The binder covers a patch of β-strands and neighbouring loops on a DUF2846 domain-containing protein from the Bacteroidota/Chlorobiota group. This surface mixes aromatic rings with a methionine and several polar side chains, and the 91-residue minibinder meets it mainly with two strands and a helix.

Target sequence: MFFKRISFVFSILFFITACSKPKHNFYVHNKGPITIDSLHIFFGDENYLIEDIQPQMSKSLRIYRLGGHKLALQPDTGKTMYLTNVLEPSFKGTLKLIITKEQIVSSSIFPN

Starting binder: MRYLVIFVDPNKEVEVIAVDDADEDDPDEIVIPIPDDLTPEQLAIILDKIKEAAKEYLKENPDFDNSYESKRFLKKYLKKYLKELLKEMSQ

Structure prediction before any mutation:
């Protein structure tokens, strides 16, 4: 009896999680000639890792609160790079960065 | 496998990126497969040419509204354009 009820609740939680597919809102494009083997992304108290960003390729993440904090990027062989603007705390769009191992080349936003 | 992802914002700005993790059947995005063996130089050309082709399409189709149907038509146009571009580049 008790085991069957636990299994039912566990199944319901699984379905809820499987139906949740948050949209990626952060993109990084490698414009440099060298693969970025690892890229640490610091945002507020959060730290993300992206790996294997080949030349002219992009990778993406979901950052649930993309506004209100400084964004920093650290390639495993380079110095930390900082995005100079801080997005509004209420920002709901998509941030796209064009980078190399040495610098943030440009940034763009797409609302919504 | 590699894909192009095309973004069109409400102000008709276009961005095109290449990724290795995308869902070609995602109804909310425009995702087009590309060969895995393209060089960085070829990728840069394709990204630029597809972006410009999308911009031209939007000029000729001002009623584009990011609906599923309008995205489907743009996707079809860009797949055809990409096919011709890849043929020209394989010369």
């Amino acid at each position: 009896m008790f085991f069957k009820r636990i299994s039912f609740v566990f199944s319901i939680l699984f379905f809820i999680t499987a139906c949740s597919k948050p949209k990626h809102n952060f993109y990084v494009h490698n414009k440099g000639p060298i693969t970025i083997d690892s890229l640490h992304i610091f945002f507020g108290d959060e730290n993300y890792l992206i790996e294997d960003i080949q030349p002219q390729m992009s990778k993406s993440l979901r950052i649930y609160r993309l506004g209100g904090h400084k964004l920093a990027l650290q390639p495993d062989t380079g110095k930390t790079m900082y995005l100079t603007n801080v997005l509004e705390p209420s920002f709901k769009g998509t941030l796209k960065l064009i980078i190399t191992k040495e610098q943030i080349v440009s940034s763009s936003i797409f609302p919504n | 496998m590699r894909y192009l992802v095309i973004f069109v914002d409400p102000n008709k700005e276009v961005e095109v990126i290449a990724v290795d993790d995308a869902d070609e059947d995602d109804p909310d995005e425009i995702v087009i497969p590309i060969p895995d063996d393209l060089t960085p130089e070829q990728l840069a050309i394709i990204l630029d040419k597809i972006k410009e082709a999308a911009k031209e399409y939007l000029k000729e189709n001002p009623d584009f509204d990011n609906s599923y149907e309008s995205k489907r038509f743009l996707k079809k146009y860009l797949k055809k354009y990409l096919k011709e571009l890849l043929k020209e580049m394989s010369q």

Nothing here is measured: the structures are predicted, and each effect reflects a computed score for the interface. Every variant is built on and compared with the incumbent, the best design so far. Target residues are identified as such, and all others belong to the binder.

## Variant 1: V5I, D20E, N66L

D20, in a loop, forms a salt bridge with target K59. V5, in strand 1, and the loop residue N66 have no steady target contacts.

The variant ranks about level and is not kept. I5 reaches target Y27, while E20 loses the bridge and only grazes target M57. A gain and a loss may cancel, or neither may matter much.

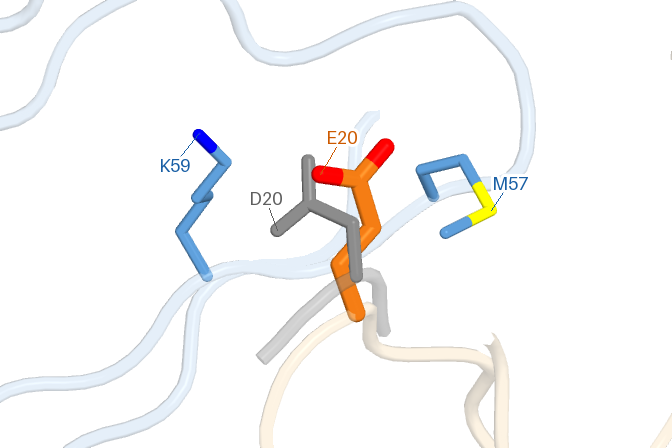
D20E near target M57 and K59, with the old side chain gray, the new one orange and target residues blue. The close-ups each come from a single predicted structure, whose polar contacts are dashed; the text follows the consensus of the predictions, so the two can differ.

## Variant 2: F7N, V19P, A44V

F7 in strand 1 rests on target Y27, V19 in strand 2 on target S58, and A44 in helix 1 on target Q56.

Predicted binding is far worse, and the binder has no reliable placement. Proline lacks a backbone NH and could distort strand 2 beside the hydrogen bond from A18 to target S58, though losing the F7 ring or crowding position 44 could also contribute.

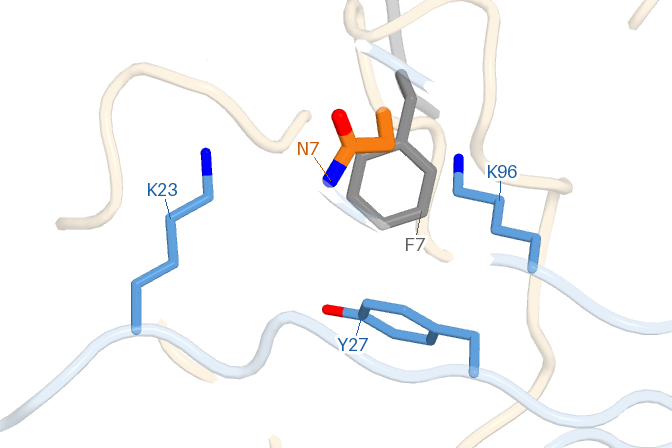
F7N overlaid on the incumbent's pose, with target K23, Y27 and K96.

## Variant 3: F7W, D20E, L43A

F7 touches target Y27, D20 pairs with target K59, and L43 in helix 1 lies against target Q56 and M57.

This design is far inferior by the score, with an uncertain binding position. D20E was tolerated earlier, so suspicion falls on the bulky tryptophan or the gap left by shortening L43.

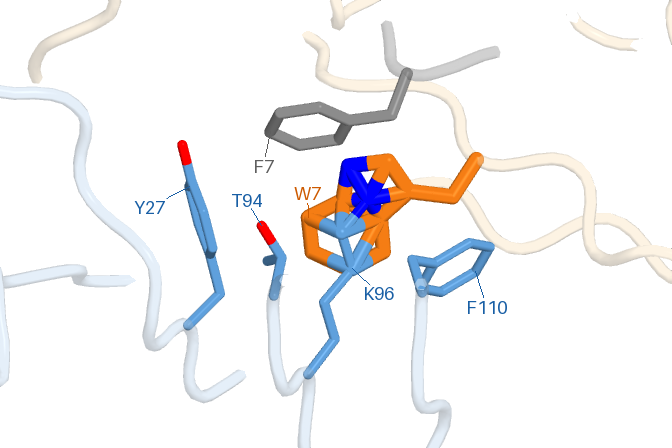
F7W with target Y27, T94, K96 and F110.

## Variant 4: E13Q, D20E

E13 in strand 2 brushes target F110, and D20 has its salt bridge to target K59.

Predicted affinity is essentially unchanged, so the incumbent stays. Q13 still brushes target F110, and E20 only skims target Q54, M57 and K59. The bridge appears dispensable.

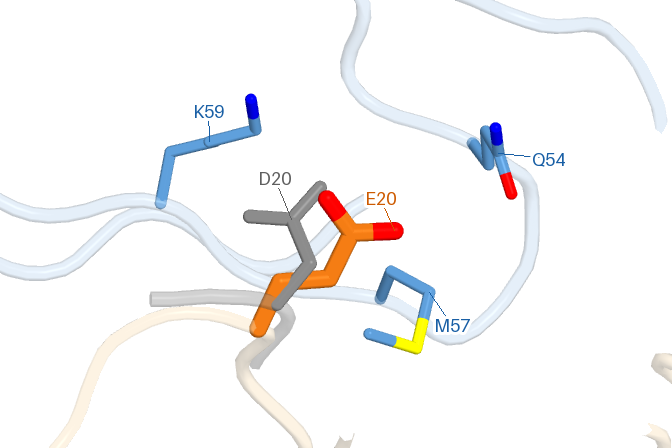
D20E with target Q54, M57 and K59.

## Variant 5: F7P, D23N, L47T

F7 sits on target Y27, L47 in helix 1 lightly touches target H29 and Q56, and the loop residue D23 has no lasting contact.

The variant ranks far worse and cannot be docked with confidence. Proline suits a strand poorly, and β-branched threonine is unfavorable in a helix, so either could disturb the binding face.

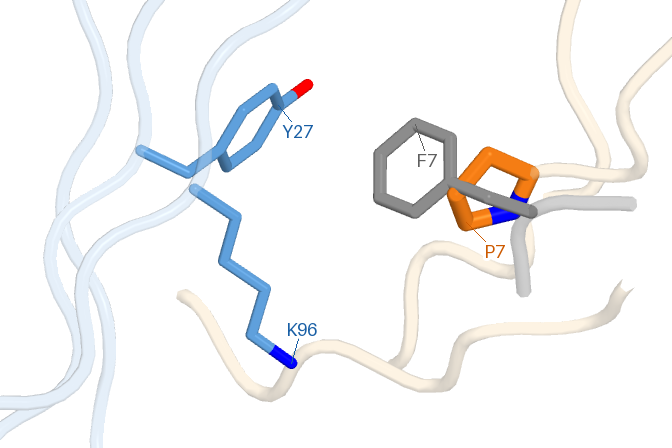
F7P with target Y27 and K96.

## Variant 6: V5I, E13Q, Y81E

E13 grazes target F110. Neither V5 nor Y81, in helix 2, steadily touches the target.

The combination is superior by the score and becomes the incumbent. I5 just reaches target Y27, Q13 still grazes target F110, and E81 stays off the interface. These contacts hardly explain the gain. The first two substitutions each appeared in a neutral variant, which suggests an indirect effect of Y81E or a joint one.

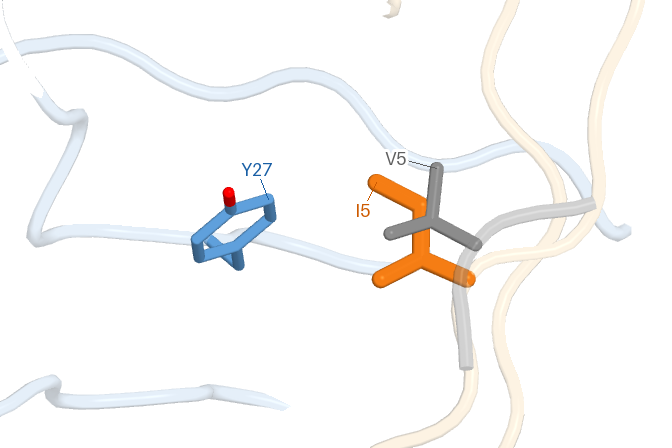
V5I beside target Y27.

## Variant 7: R2K, A18L, D28P

R2 in strand 1 hydrogen-bonds to target Q54 and lies on target M57. A18 also touches target M57 and pairs backbone to backbone with target S58. D28, in a loop, brushes target K23.

These changes are expected to reduce affinity sharply, and no dependable pose emerges. Lysine keeps the charge but lacks arginine's flat guanidinium group, leucine may crowd the paired strands, and proline constrains the loop. Their effects cannot be separated.

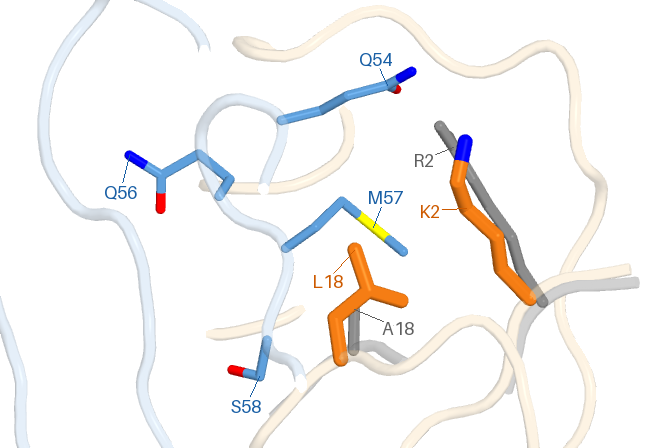
A18L and R2K overlaid on the incumbent's pose, with target Q54, Q56, M57 and S58.

## Variant 8: E15D, A18S, A44S

In the incumbent, E15 of strand 2 forms a salt bridge with target K96 and leans on target F110. A18 meets target M57 and S58, and A44 meets target Q56.

The variant ranks worse. D15 keeps both partners, and S18 even adds a hydrogen bond to the backbone of target Q56, but S44 retains only a faint contact with that residue. Looser helix packing, or the cost of stripping water from two hydroxyls, may outweigh the new bond.

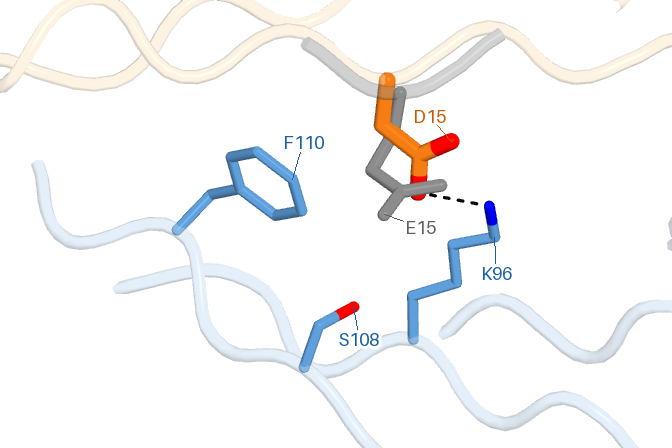
E15D with target K96, S108 and F110.

## Variant 9: I6V, I17S, D20E

I17 in strand 2 lies against target Y27, S58 and K96, and D20 pairs with target K59. I6, in strand 1, has no steady contact.

This variant is predicted to bind better, and all three substitutions are carried forward. S17 hydrogen-bonds to target K96, as does the backbone of neighbouring V16. E20 settles on target M57, while V6 remains uninvolved. A small polar residue plausibly lets strand 2 engage the lysine more closely, although I17S is not tested alone.

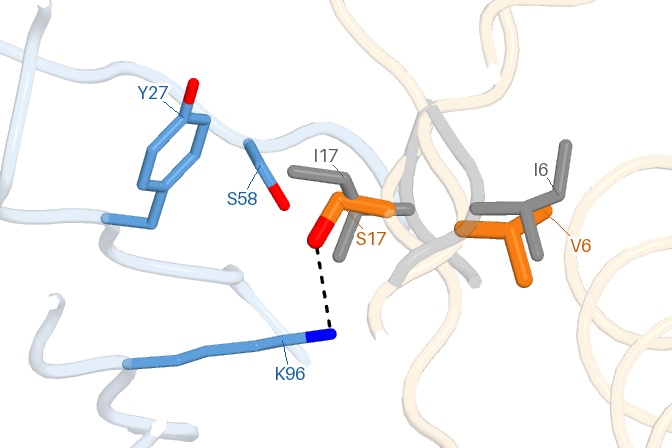
I17S and I6V with target Y27, S58 and K96.

## Variant 10: R2E, F7I, E29P

R2 contacts target Q54 and M57, F7 now touches both target Y27 and F110, and E29, in a loop, forms a salt bridge with target K23.

By the score the result is far inferior, and its placement is unreliable. Reversing a charge, removing a ring and deleting a salt bridge could each do damage.

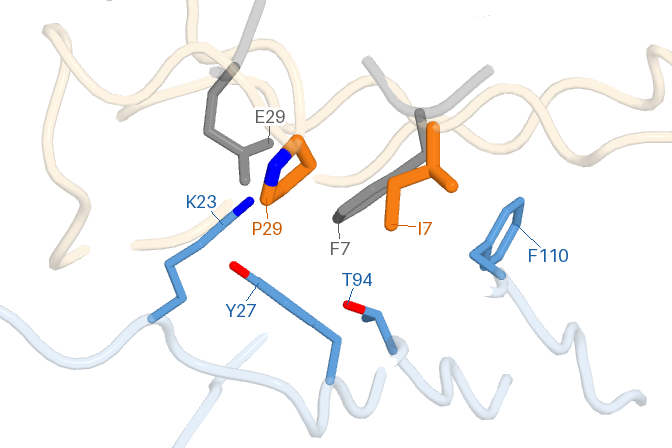
F7I and E29P with target K23, Y27, T94 and F110.

## Variant 11: I34F, E52D

Neither I34, in a loop, nor E52, in helix 1, makes steady contact with the target.

The ranking hardly moves, and the incumbent stays. Both replacements also remain off the interface, which probably explains the tolerance.

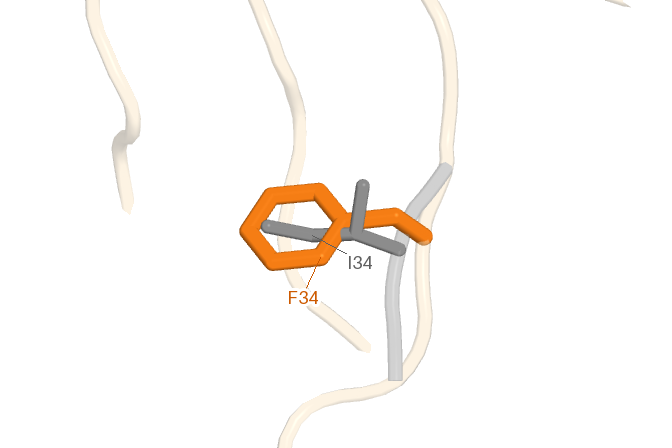
I34F, with no target residue close enough to draw.

## Variant 12: R2H, A18E, D28M

R2 touches target Q54 and M57, A18 sits against target M57 and S58, and D28 grazes target K23.

The design is predicted to bind far worse, with no trustworthy pose. Histidine has less reach than arginine, and glutamate brings bulk and charge to the strand pairing. The same three positions changed in variant 7, so the responsible one remains unclear.

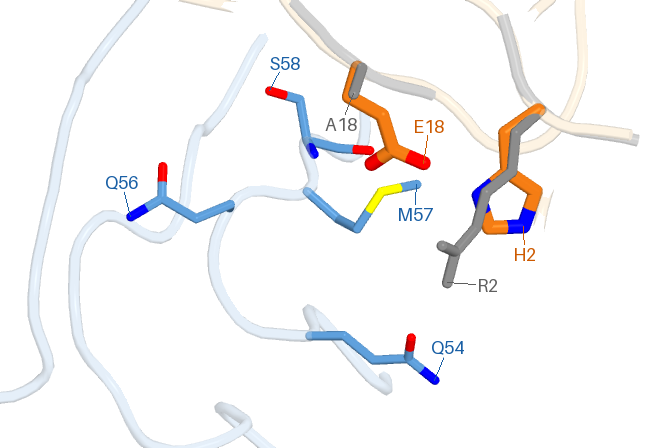
A18E and R2H overlaid on the incumbent's pose, with target Q54, Q56, M57 and S58.

## Variant 13: R2M, L47T

R2 bonds to target Q54 and rests on target M57, while L47 skims target H29 and Q56.

The pair ranks far worse and leaves the docking uncertain. Methionine is long but cannot reproduce arginine's hydrogen bonding. L47T also featured in an earlier steep drop, however, and either substitution could be responsible.

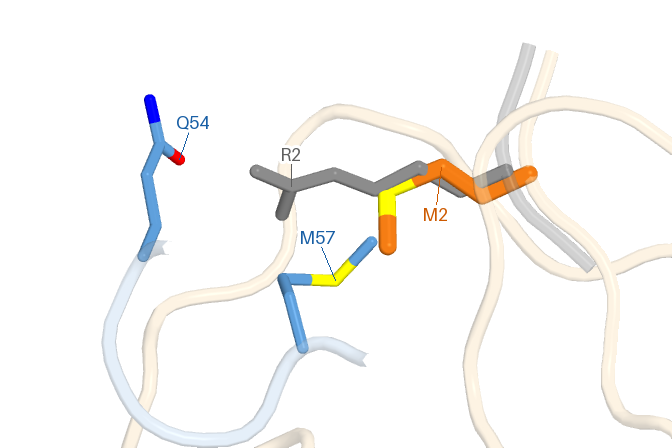
R2M with target Q54 and M57.

## Variant 14: F7S, D28H, L47N

F7 lies against target Y27 and F110. D28 lightly touches target K23, as L47 does target H29 and Q56.

The substitutions are expected to reduce affinity. S7 leaves target Y27, keeps target F110 and hydrogen-bonds to target K96, which loses its links to E15 and V16. E15 bonds to target S108 instead, while H28 and N47 make only glancing contacts. The rearrangement around the lysine probably costs more than it returns.

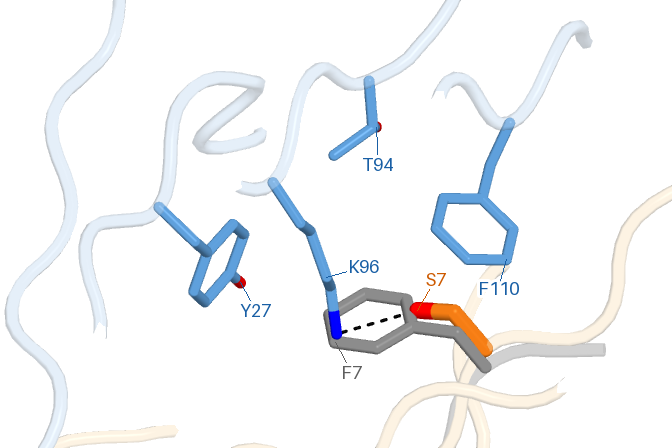
F7S with target Y27, T94, K96 and F110.

## Variant 15: F7L, P10F

F7 contacts target Y27 and F110, and P10, in the loop after strand 1, rests on target P111.

The score cannot separate this variant from the incumbent, which stays. L7 keeps only target F110, F10 grazes target P111 and N112, and E20 gains a salt bridge to target K59 while approaching the like-charged target D52. A ring at position 7 therefore seems optional, at least in this combination.

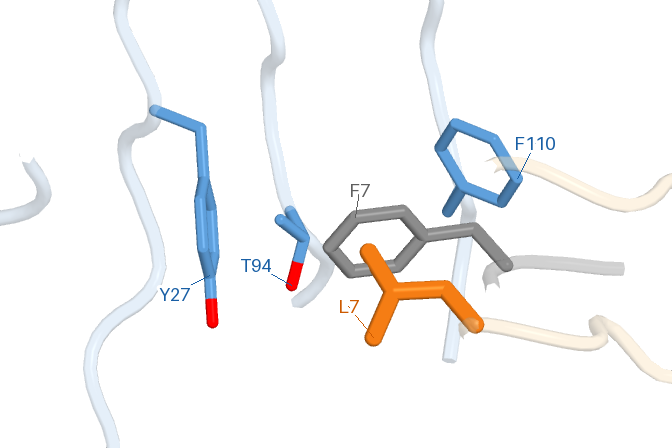
F7L with target Y27, T94 and F110.

## Variant 16: I5A, L47T

I5 now sits firmly against target Y27, and L47 brushes target H29 and Q56.

Predicted affinity falls steeply. Neither A5 nor T47 holds a steady contact, and alanine is probably too short to reach the tyrosine. Yet all three variants with L47T fare very badly, against a smaller loss with L47N, so threonine may also disturb the helix.

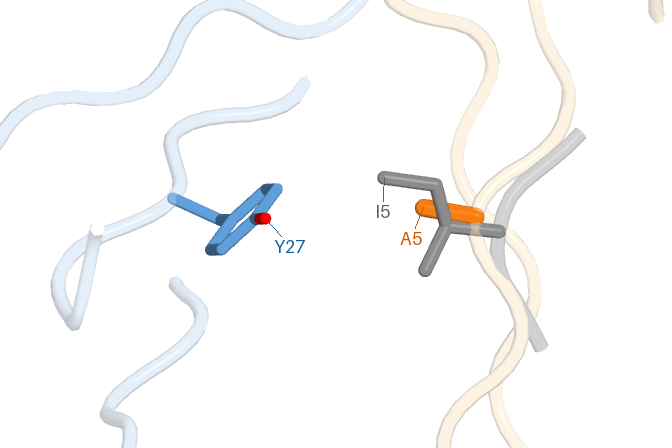
I5A beside target Y27.

## Variant 17: K12G, L85V

K12 in strand 2 and L85 in helix 2 both lack steady target contacts.

Together the substitutions are expected to enhance affinity, and the variant becomes the incumbent. Neither new residue engages the target, so contacts do not explain the gain. Glycine might ease the turn between strands 1 and 2, but that is conjecture.

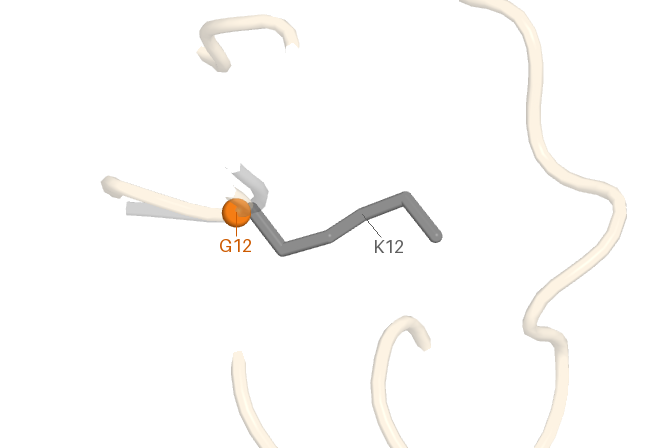
K12G, with no target residue near enough to show.

## Variant 18: V19T, A44L

V19 rests on target S58, and A44 on target Q56.

The variant is inferior by the score and is dropped. Both contacts persist, T19 adds a hydrogen bond to the backbone of target S58, D21 gains one to the backbone of target S60, and F7 reaches target T94. The contacts offer no clear reason for the loss, though every replacement of A44 has accompanied a decline.

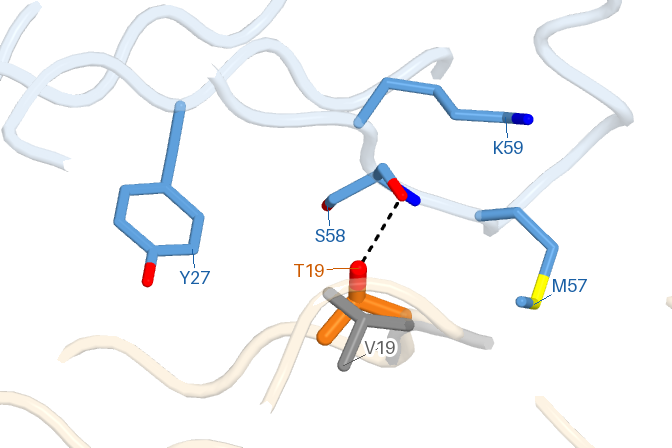
V19T with target Y27, M57, S58 and K59.

## What the target wants

The best design is variant 17, carrying V5I, I6V, K12G, E13Q, I17S, D20E, Y81E and L85V. It ranks far better than the start, and its interface is predicted with confidence.

Final binder: MRYLIVFVDPNGQVEVSAVEDADEDDPDEIVIPIPDDLTPEQLAIILDKIKEAAKEYLKENPDFDNSYESKRFLKKYLKKELKEVLKEMSQ

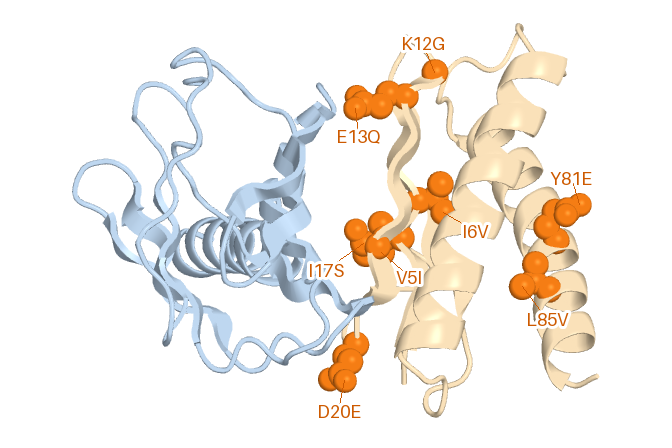
The final complex, with the target pale blue, the binder pale orange and side chains that differ from the start as orange spheres.

The predictions favor hydrophobic cover for the target's aromatic rings: I5 on target Y27, and F7 on target Y27 and F110, with leucine tolerated at position 7. Along strand 2 they favor polar partners, with E15, S17 and the V16 backbone engaging target K96, and Q13 bonding to target S108 and the backbone of target I109.

Around target Q54 to S58, the favored arrangement keeps arginine at position 2, a small alanine at 18 where the backbones pair, and valine at 19. Helix 1 supplies nonpolar packing through P40, L43 and A44, with leucine retained at 47. The salt bridge to target K59 looks optional.

Because substitutions came in groups, these preferences are inferences. The predictions argue against prolines in the contacting strands, bulk at 18, threonine at 47 and replacing R2 or A44, and they suggest that an extra hydrogen bond need not improve a design.